# Shaping a minibinder against a Caudoviricetes DUF3846 protein

An isoleucine flanked by glycines sits in a loop at the binding site of this target, a DUF3846 domain-containing protein from Caudoviricetes. The minibinder facing it has 64 residues, with two helices and three strands.

Target: MTKGILIPFDNDEPIREVEFNGLQDMYQLIDCQTVDRIGTDKLTFWCDDEGLFHPEARERMNARAMQLLAYETGNGIGDFGSPMVGNFLIDGPAGLRGEETDVPDWVKDFAFTWSTKPPKEDATNG

Starting binder: MNTVRVKMTEKDKEDEEEAKKKLEANIKQPLIDQGYEVDISVTVEEDENGDLFLVVRRTPVPAQ

Backbone model:
């Protein structure tokens, strides 16, 4: 079982920690029939390979996934080849033989603080 | 929801106009390549805390 983070495109749906094993679990988690991937030095972003072909793709842009990718790579939000659409499954970099690896622990803490509307804690720091 | 808001990164804040243009192009190009009409716009907006966001909206289609 590989540990990952599922980032729904719908900001009203919570980001979730998940465990998965193989492509069938990925299809079910992302809700797709074929996956695509974006790899960085430390993360792999899994998504629907046909997400951009949906006529509703513009309404399915994944703001939280875009924020994470920009942070991880040190880039601006628009510095990539295409928008990120649909649900995203995040795990670690590919292993030496191409195996899946667990998502790094820091991802859970980071992705939630860069939401499109960060929660405003009304606690006075006193 | 028709509006997508993405918090500007430190890289984006170095040149807000360029950041806006890059995100706009990033979204539009795949749609153009697939033959879809492009009906989005990107603006820079500030929230109540002073944080800057890139905001993607559907642009209205002009009536003929």
């Amino acid at each position: 079982m590989t540990k990952g983070i599922l980032i729904p495109f719908d900001n009203d749906e919570p980001i979730r920690e998940v465990e998965f094993n193989g492509l069938q679990d990925m299809y079910q988690l992302i809700d797709c029939q074929t996956v695509d991937r974006i790899g960085t030095d430390k993360l792999t972003f899994w998504c629907d390979d046909e997400g951009l072909f949906h006529p509703e793709a513009r309404e399915r842009m994944n703001a939280r996934a875009m924020q994470l990718l920009a942070y991880e790579t040190g880039n601006g939000i628009g510095d990539f080849g295409s928008p990120m659409v649909g649900n995203f499954l995040i795990d670690g970099p590919a292993g030496l033989r191409g195996e899946e690896t667990d998502v790094p622990d820091w991802v859970k803490d980071f992705a939630f603080t860069w939401s499109t509307k960060p929660p405003k804690e009304d606690a006075t720091n006193g | 929801m028709n509006t997508v808001r993405v918090k500007m990164t430190e890289k984006d804040k170095e040149d807000e106009e360029e950041a806006k243009k890059k995100l706009e192009a990033n979204i539009k190009q795949p749609l153009i390549d697939q033959g879809y009409e492009v009906d989005i716009s990107v603006t820079v907006e500030e929230d109540e805390n002073g944080d800057l966001f890139l905001v993607v909206r559907r642009t209205p289609v002009p009536a003929q």

All structures here are computer models, and the effects on binding are predicted from them rather than measured. Each step mutates the current lead, the best design so far, and is compared with it.

## Step 1: K7L

Problem: What does K7L do in the binder's first strand?

Solution: The variant ranks about the same, and the starting design stays. Lysine and leucine both only graze target Q67 and I77.

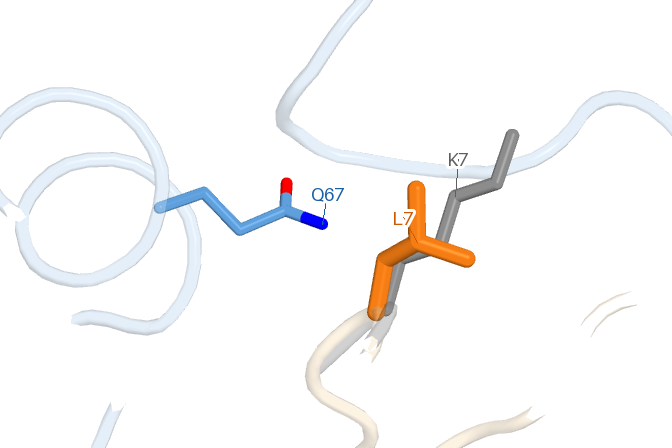
K7L beside target Q67, with the old side chain gray, the new one orange and target residues blue. Dashes in these pictures mark polar contacts in a single prediction; the discussion ignores those that don't recur across predictions.

## Step 2: N26W

Problem: How does N26W fare in the second helix?

Solution: It ranks lower and is dropped. Asparagine rests against target S82 and P83 and hydrogen-bonds to the S82 backbone. The tryptophan variant cannot be placed reliably, perhaps because its rings are too bulky here.

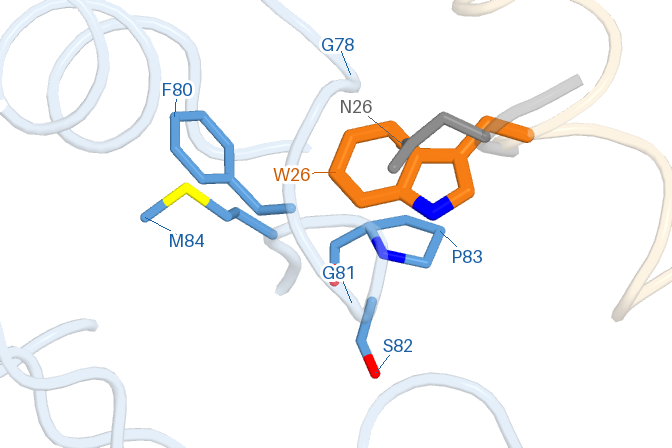
N26W with target G78 and F80 through M84.

## Step 3: I40Q

Problem: Does I40Q, in the second strand, matter?

Solution: The prediction hardly moves, so isoleucine stays. Glutamine lies against target R58, which isoleucine only brushed, and binder R5 reaches target P119, without evident benefit.

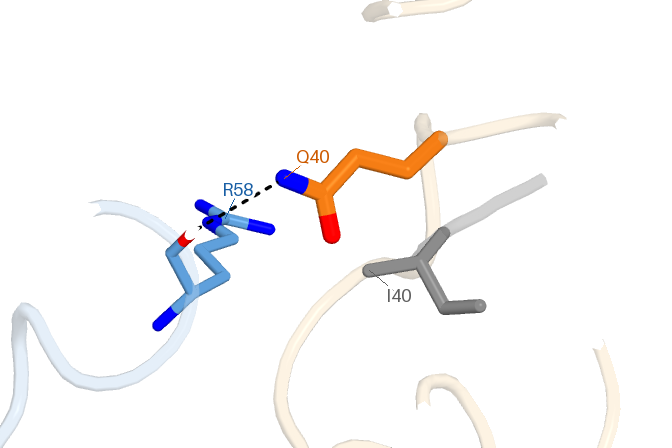
I40Q beside target R58.

## Step 4: P30F

Problem: What follows from P30F in the second helix?

Solution: It comes out ahead in the prediction and becomes the current lead. Proline scarcely reached the target, whereas phenylalanine settles against target L52, A57, R58 and P83. Binder M1 also meets target M61. The ring probably buries nonpolar surface, and removing proline may steady the helix.

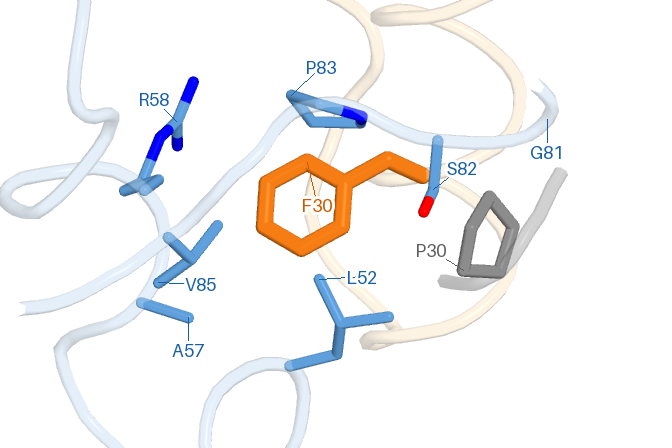
P30F among target L52, A57, R58, P83 and V85.

## Step 5: F30Q

Problem: How does F30Q compare at the same position?

Solution: This variant is expected to be a weaker binder, so phenylalanine remains. Of the ring's target partners, glutamine keeps only L52, and binder M1 leaves target M61. Since glutamine suits helices, the result suggests that the nonpolar ring itself matters.

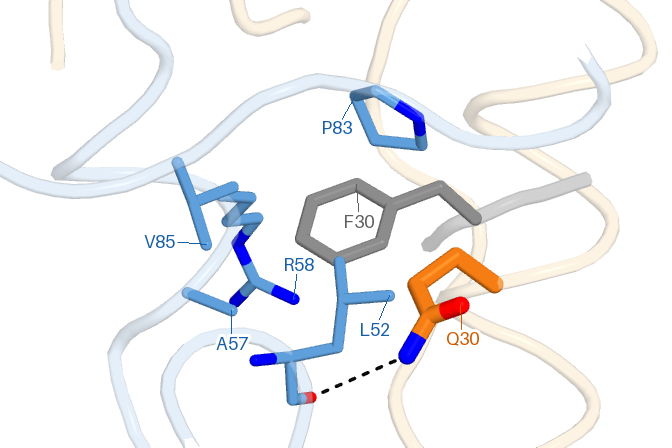
F30Q with target L52, A57, R58, P83 and V85.

## Step 6: L23M

Problem: What is the effect of L23M in the second helix?

Solution: The two designs rank about level, and leucine is retained. Methionine gives up target G78 but still covers I77, which may be enough.

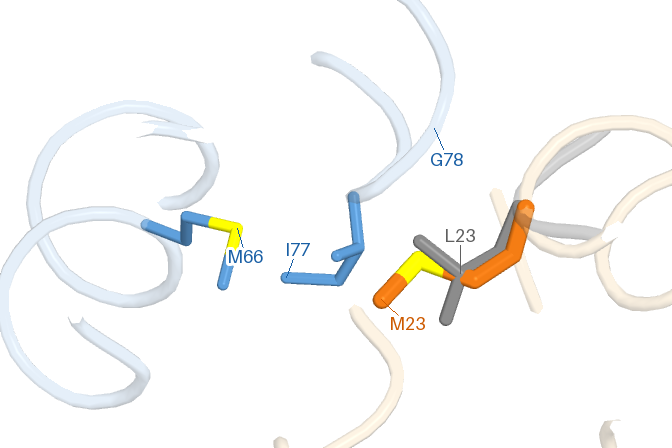
L23M near target M66, I77 and G78.

## Step 7: N26M

Problem: Where does N26M, also in the second helix, place the design?

Solution: It ranks far higher and takes over as the current lead. In the previous lead, asparagine touched target S82 and hydrogen-bonded to the F80 backbone. Methionine instead lies along target G78, F80, S82 and P83. A flexible nonpolar chain plausibly follows this loop better than rigid tryptophan.

Elsewhere, binder N2 gains a backbone hydrogen bond with target R58, while some contacts go, including the salt bridge from binder D39 to that arginine.

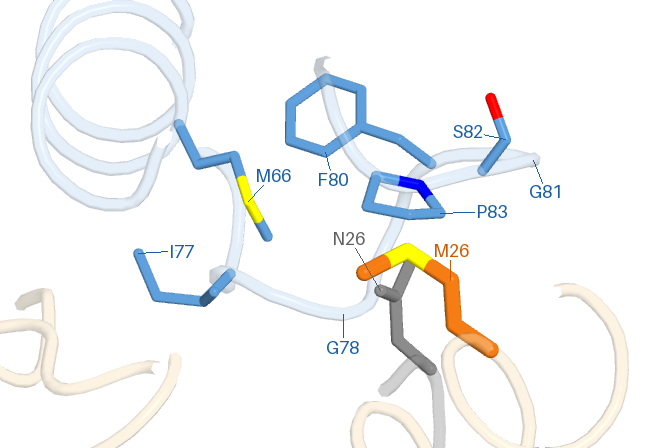
N26M with target G78, F80, S82 and P83.

## Step 8: N2L, T9P, M26F and Y36F

Problem: What happens with N2L and Y36F in the strands, T9P in a loop and M26F in the second helix?

Solution: The combination is far inferior by the score and is discarded. In the current lead, binder N2, T9 and Y36 all hydrogen-bond to the target, and M26 lines its loop. The variant has no dependable modelled position, so contacts cannot show which mutation is responsible.

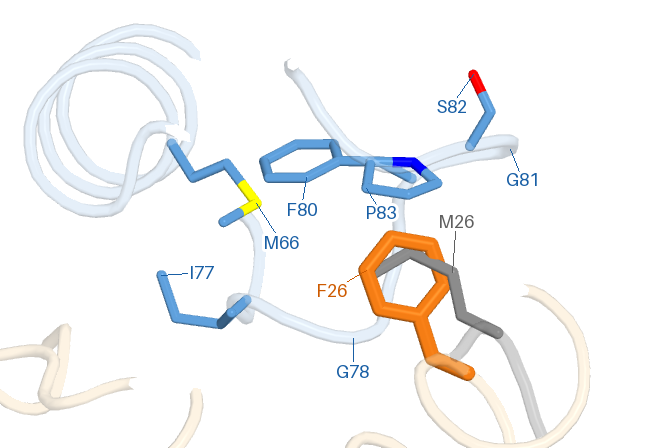
M26F near target I77, F80, S82 and P83.

## Step 9: V6F

Problem: How does the design respond to V6F in the first strand?

Solution: It comes out behind in the prediction, and valine stays. Phenylalanine keeps target A63 and I77 and trades Q67 for M61 and M66. However, binder N2 loses its backbone hydrogen bonds to target R58 and E59, suggesting that the ring displaces the start of the strand.

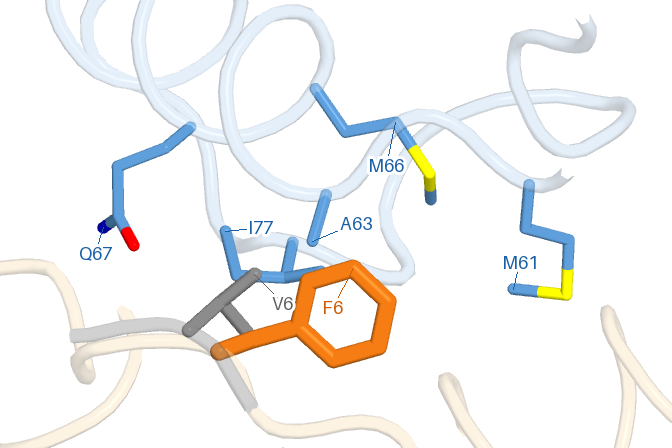
V6F among target M61, A63, M66, Q67 and I77.

## Step 10: N2Y

Problem: What does N2Y do at the start of that strand?

Solution: A weaker binder is expected, so the current lead stands. Asparagine hydrogen-bonds to target R58 and E59 through its backbone and also bonds to the M61 backbone. Tyrosine lies against target P118 and P119 instead, and binder M1 loses its contacts too. A small polar residue seems to hold this end in place better.

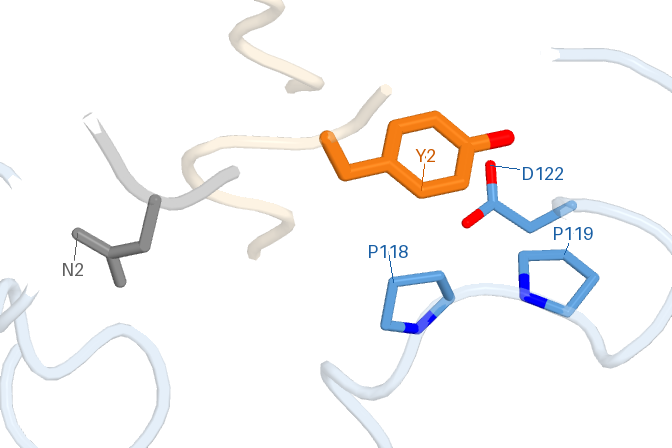
N2Y near target P118, P119 and D122, with the old binder laid onto the new pose.

## Step 11: N2F, K7H, K22S and L54F

Problem: How do the strand mutations N2F, K7H and L54F fare with K22S in the second helix?

Solution: Together they rank far lower and are dropped. Binder F2 lacks the asparagine's hydrogen bonds, S22 loses the salt bridge to target D79, and F54 no longer holds target I77. Binder H7 still touches target Q67. Any of these losses could contribute.

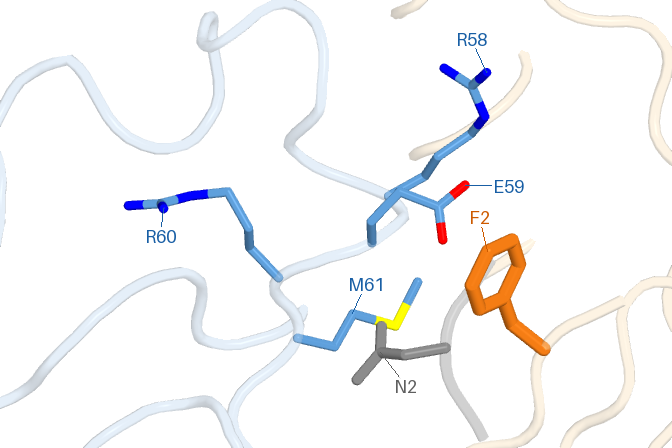
N2F beside target R58, E59, R60 and M61.

## Step 12: N2R, L31P, Y36E and D51P

Problem: What comes of N2R, Y36E and D51P, one per strand, plus L31P in the second helix?

Solution: The set falls far behind in the prediction and is not kept. The binder shifts, and its R2 forms a salt bridge with target E59 in place of the asparagine's hydrogen bonds. Binder E36 loses the tyrosine's hydrogen bond to target R58, although the backbone of binder P31 gains one. Position 51 makes no lasting contact either way. The prolines may distort the fold, but no cause is isolated.

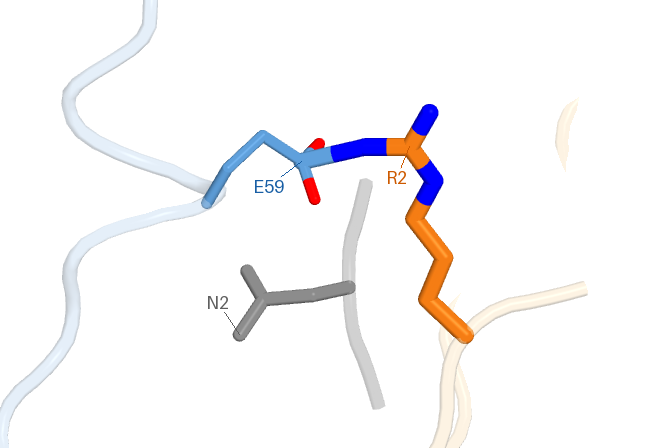
N2R beside target E59, with the old binder overlaid on the new pose.

## Step 13: K7L

Problem: What does K7L do in the first strand of the current lead?

Solution: The ranking is essentially unchanged, and the mutation is not adopted here. Both residues touch target Q67 and hydrogen-bond to it through their backbone, which needs no particular side chain.

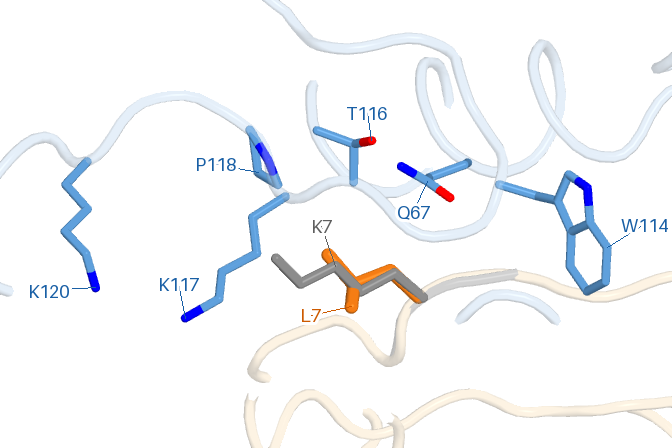
K7L with target Q67, W114 and K117.

## Step 14: V4L, K7L, R58Y and P60A

Problem: How do V4L and K7L in the first strand combine with R58Y and P60A in the third?

Solution: The result is superior by the score, and all four enter the current lead. Binder L4 adds target M66 to valine's partners, M61 and A63. Binder Y58 hydrogen-bonds to the backbone of target R58, where the binder's arginine had no stable contact. Binder A60 only skims that target residue, and L7 keeps its hold on target Q67.

Binder I27 also regains target M61, while binder M1 loses its contacts. The new contacts of binder L4 and Y58 are plausible contributors, but neither mutation is tested alone.

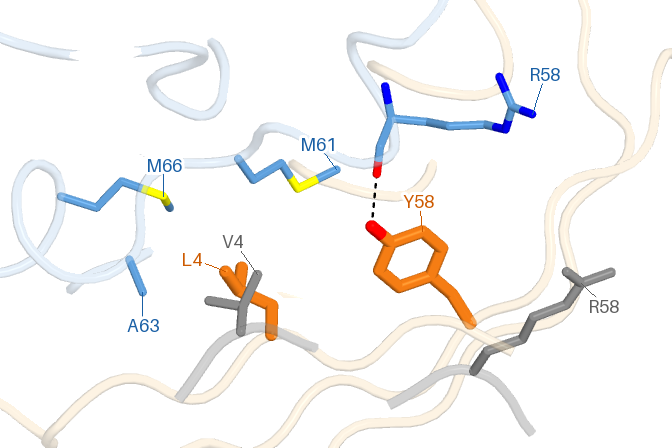
V4L and R58Y with target R58, M61, A63 and M66.

## Step 15: L4G, V6L, L7Y and M26F

Problem: What if L4G, V6L and L7Y in the first strand accompany M26F in the second helix?

Solution: This design is expected to be a much weaker binder and is set aside. The original strand residues cover target M61, A63, M66, Q67 and I77, but the variant's placement is too uncertain to compare contacts. Glycine removes a packing side chain, and phenylalanine may fit the target loop poorly, though neither effect is isolated.

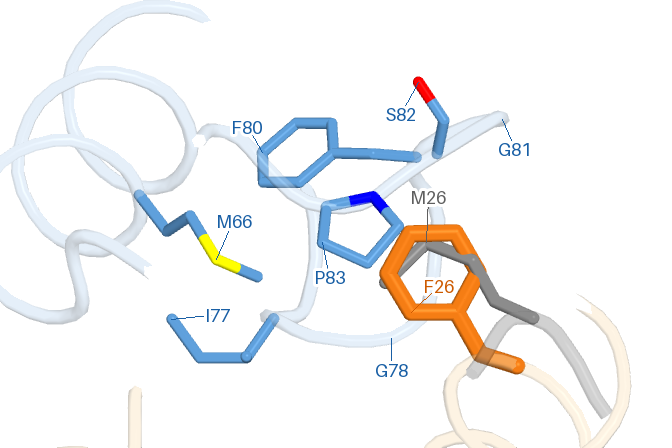
M26F beside target G78, F80, G81, S82 and P83.

## Step 16: L4Q, D12L, L23T and L54Y

Problem: Where do L4Q and L54Y in the strands, with D12L and L23T in the helices, leave the design?

Solution: It ranks far lower, and the current lead holds. Binder Q4 loses target M61, A63 and M66. The other three mutations all loosen contact with target I77, including the hydrogen bond from binder D12 to its backbone. The binder shifts, and its L7 and T9 lose hydrogen bonds too. Polar replacements probably suit these nonpolar patches poorly, but their share is unknown.

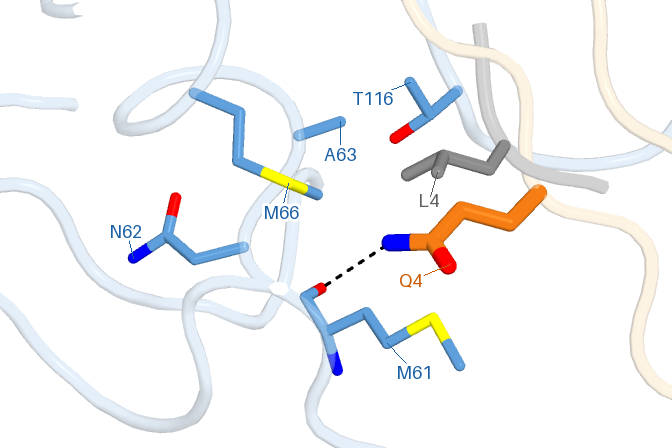
L4Q near target M61, A63 and M66, with the old binder superimposed on the new pose.

## Step 17: K11R

Problem: Does K11R in the first helix make a difference?

Solution: The prediction is about even, so lysine stays. Arginine keeps target N75 and adds G76 but loses the salt bridge to D79, which suggests that this particular bridge is dispensable.

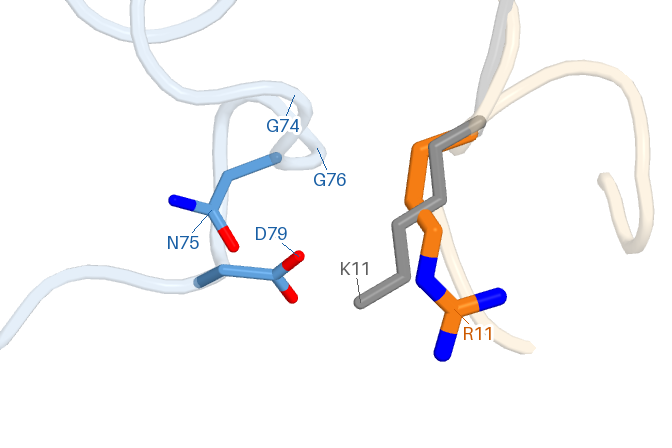
K11R with target G74, N75, G76 and D79.

## Step 18: L7E

Problem: What does a negative charge from L7E do in the first strand?

Solution: Neither design clearly outranks the other, and leucine remains. Glutamate exchanges the contacts with target Q67 for a salt bridge to target K117, apparently an even trade.

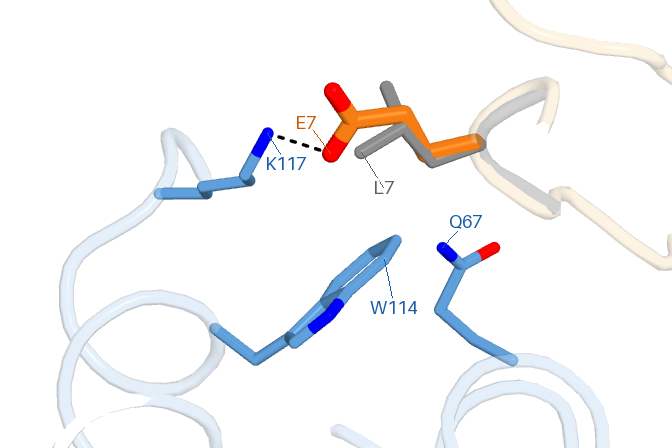
L7E near target Q67, W114 and K117.

## The overall best design

The design from step 14 ranks far higher than the start and has a confidently predicted interface. It carries V4L, K7L, N26M, P30F, R58Y and P60A.

Final binder: MNTLRVLMTEKDKEDEEEAKKKLEAMIKQFLIDQGYEVDISVTVEEDENGDLFLVVRYTAVPAQ

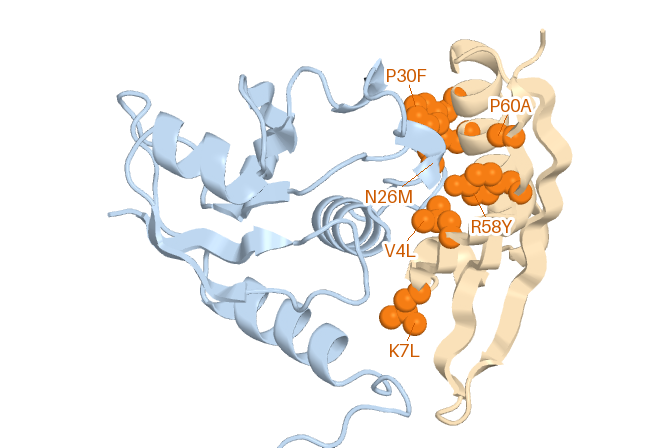
The final complex, with the target pale blue, the binder pale orange and side chains that differ from the start as orange spheres.

## What this target wants from a binder

The predictions most clearly favor two nonpolar residues on the binder's second helix: a flexible methionine at 26 along the target loop from G78 to P83, and phenylalanine at 30 against target L52, M61, P83 and V85. In the best model, aliphatic side chains at binder positions 4, 6, 23 and 54 cover target M61, A63, M66 and I77.

Polar contacts surround this core, though their individual worth is untested. Binder T9 and D12 bond to the target loop's backbone, K22 pairs with target D79, and Y36 and Y58 bond to target R58. Binder positions 7, 11 and 40 tolerate the single mutations tried.

The predictions disfavor tryptophan at binder position 26, glutamine at 30, phenylalanine at 6 and tyrosine in place of asparagine at 2. They also weigh heavily against combinations that strip away hydrogen bonds and nonpolar packing together.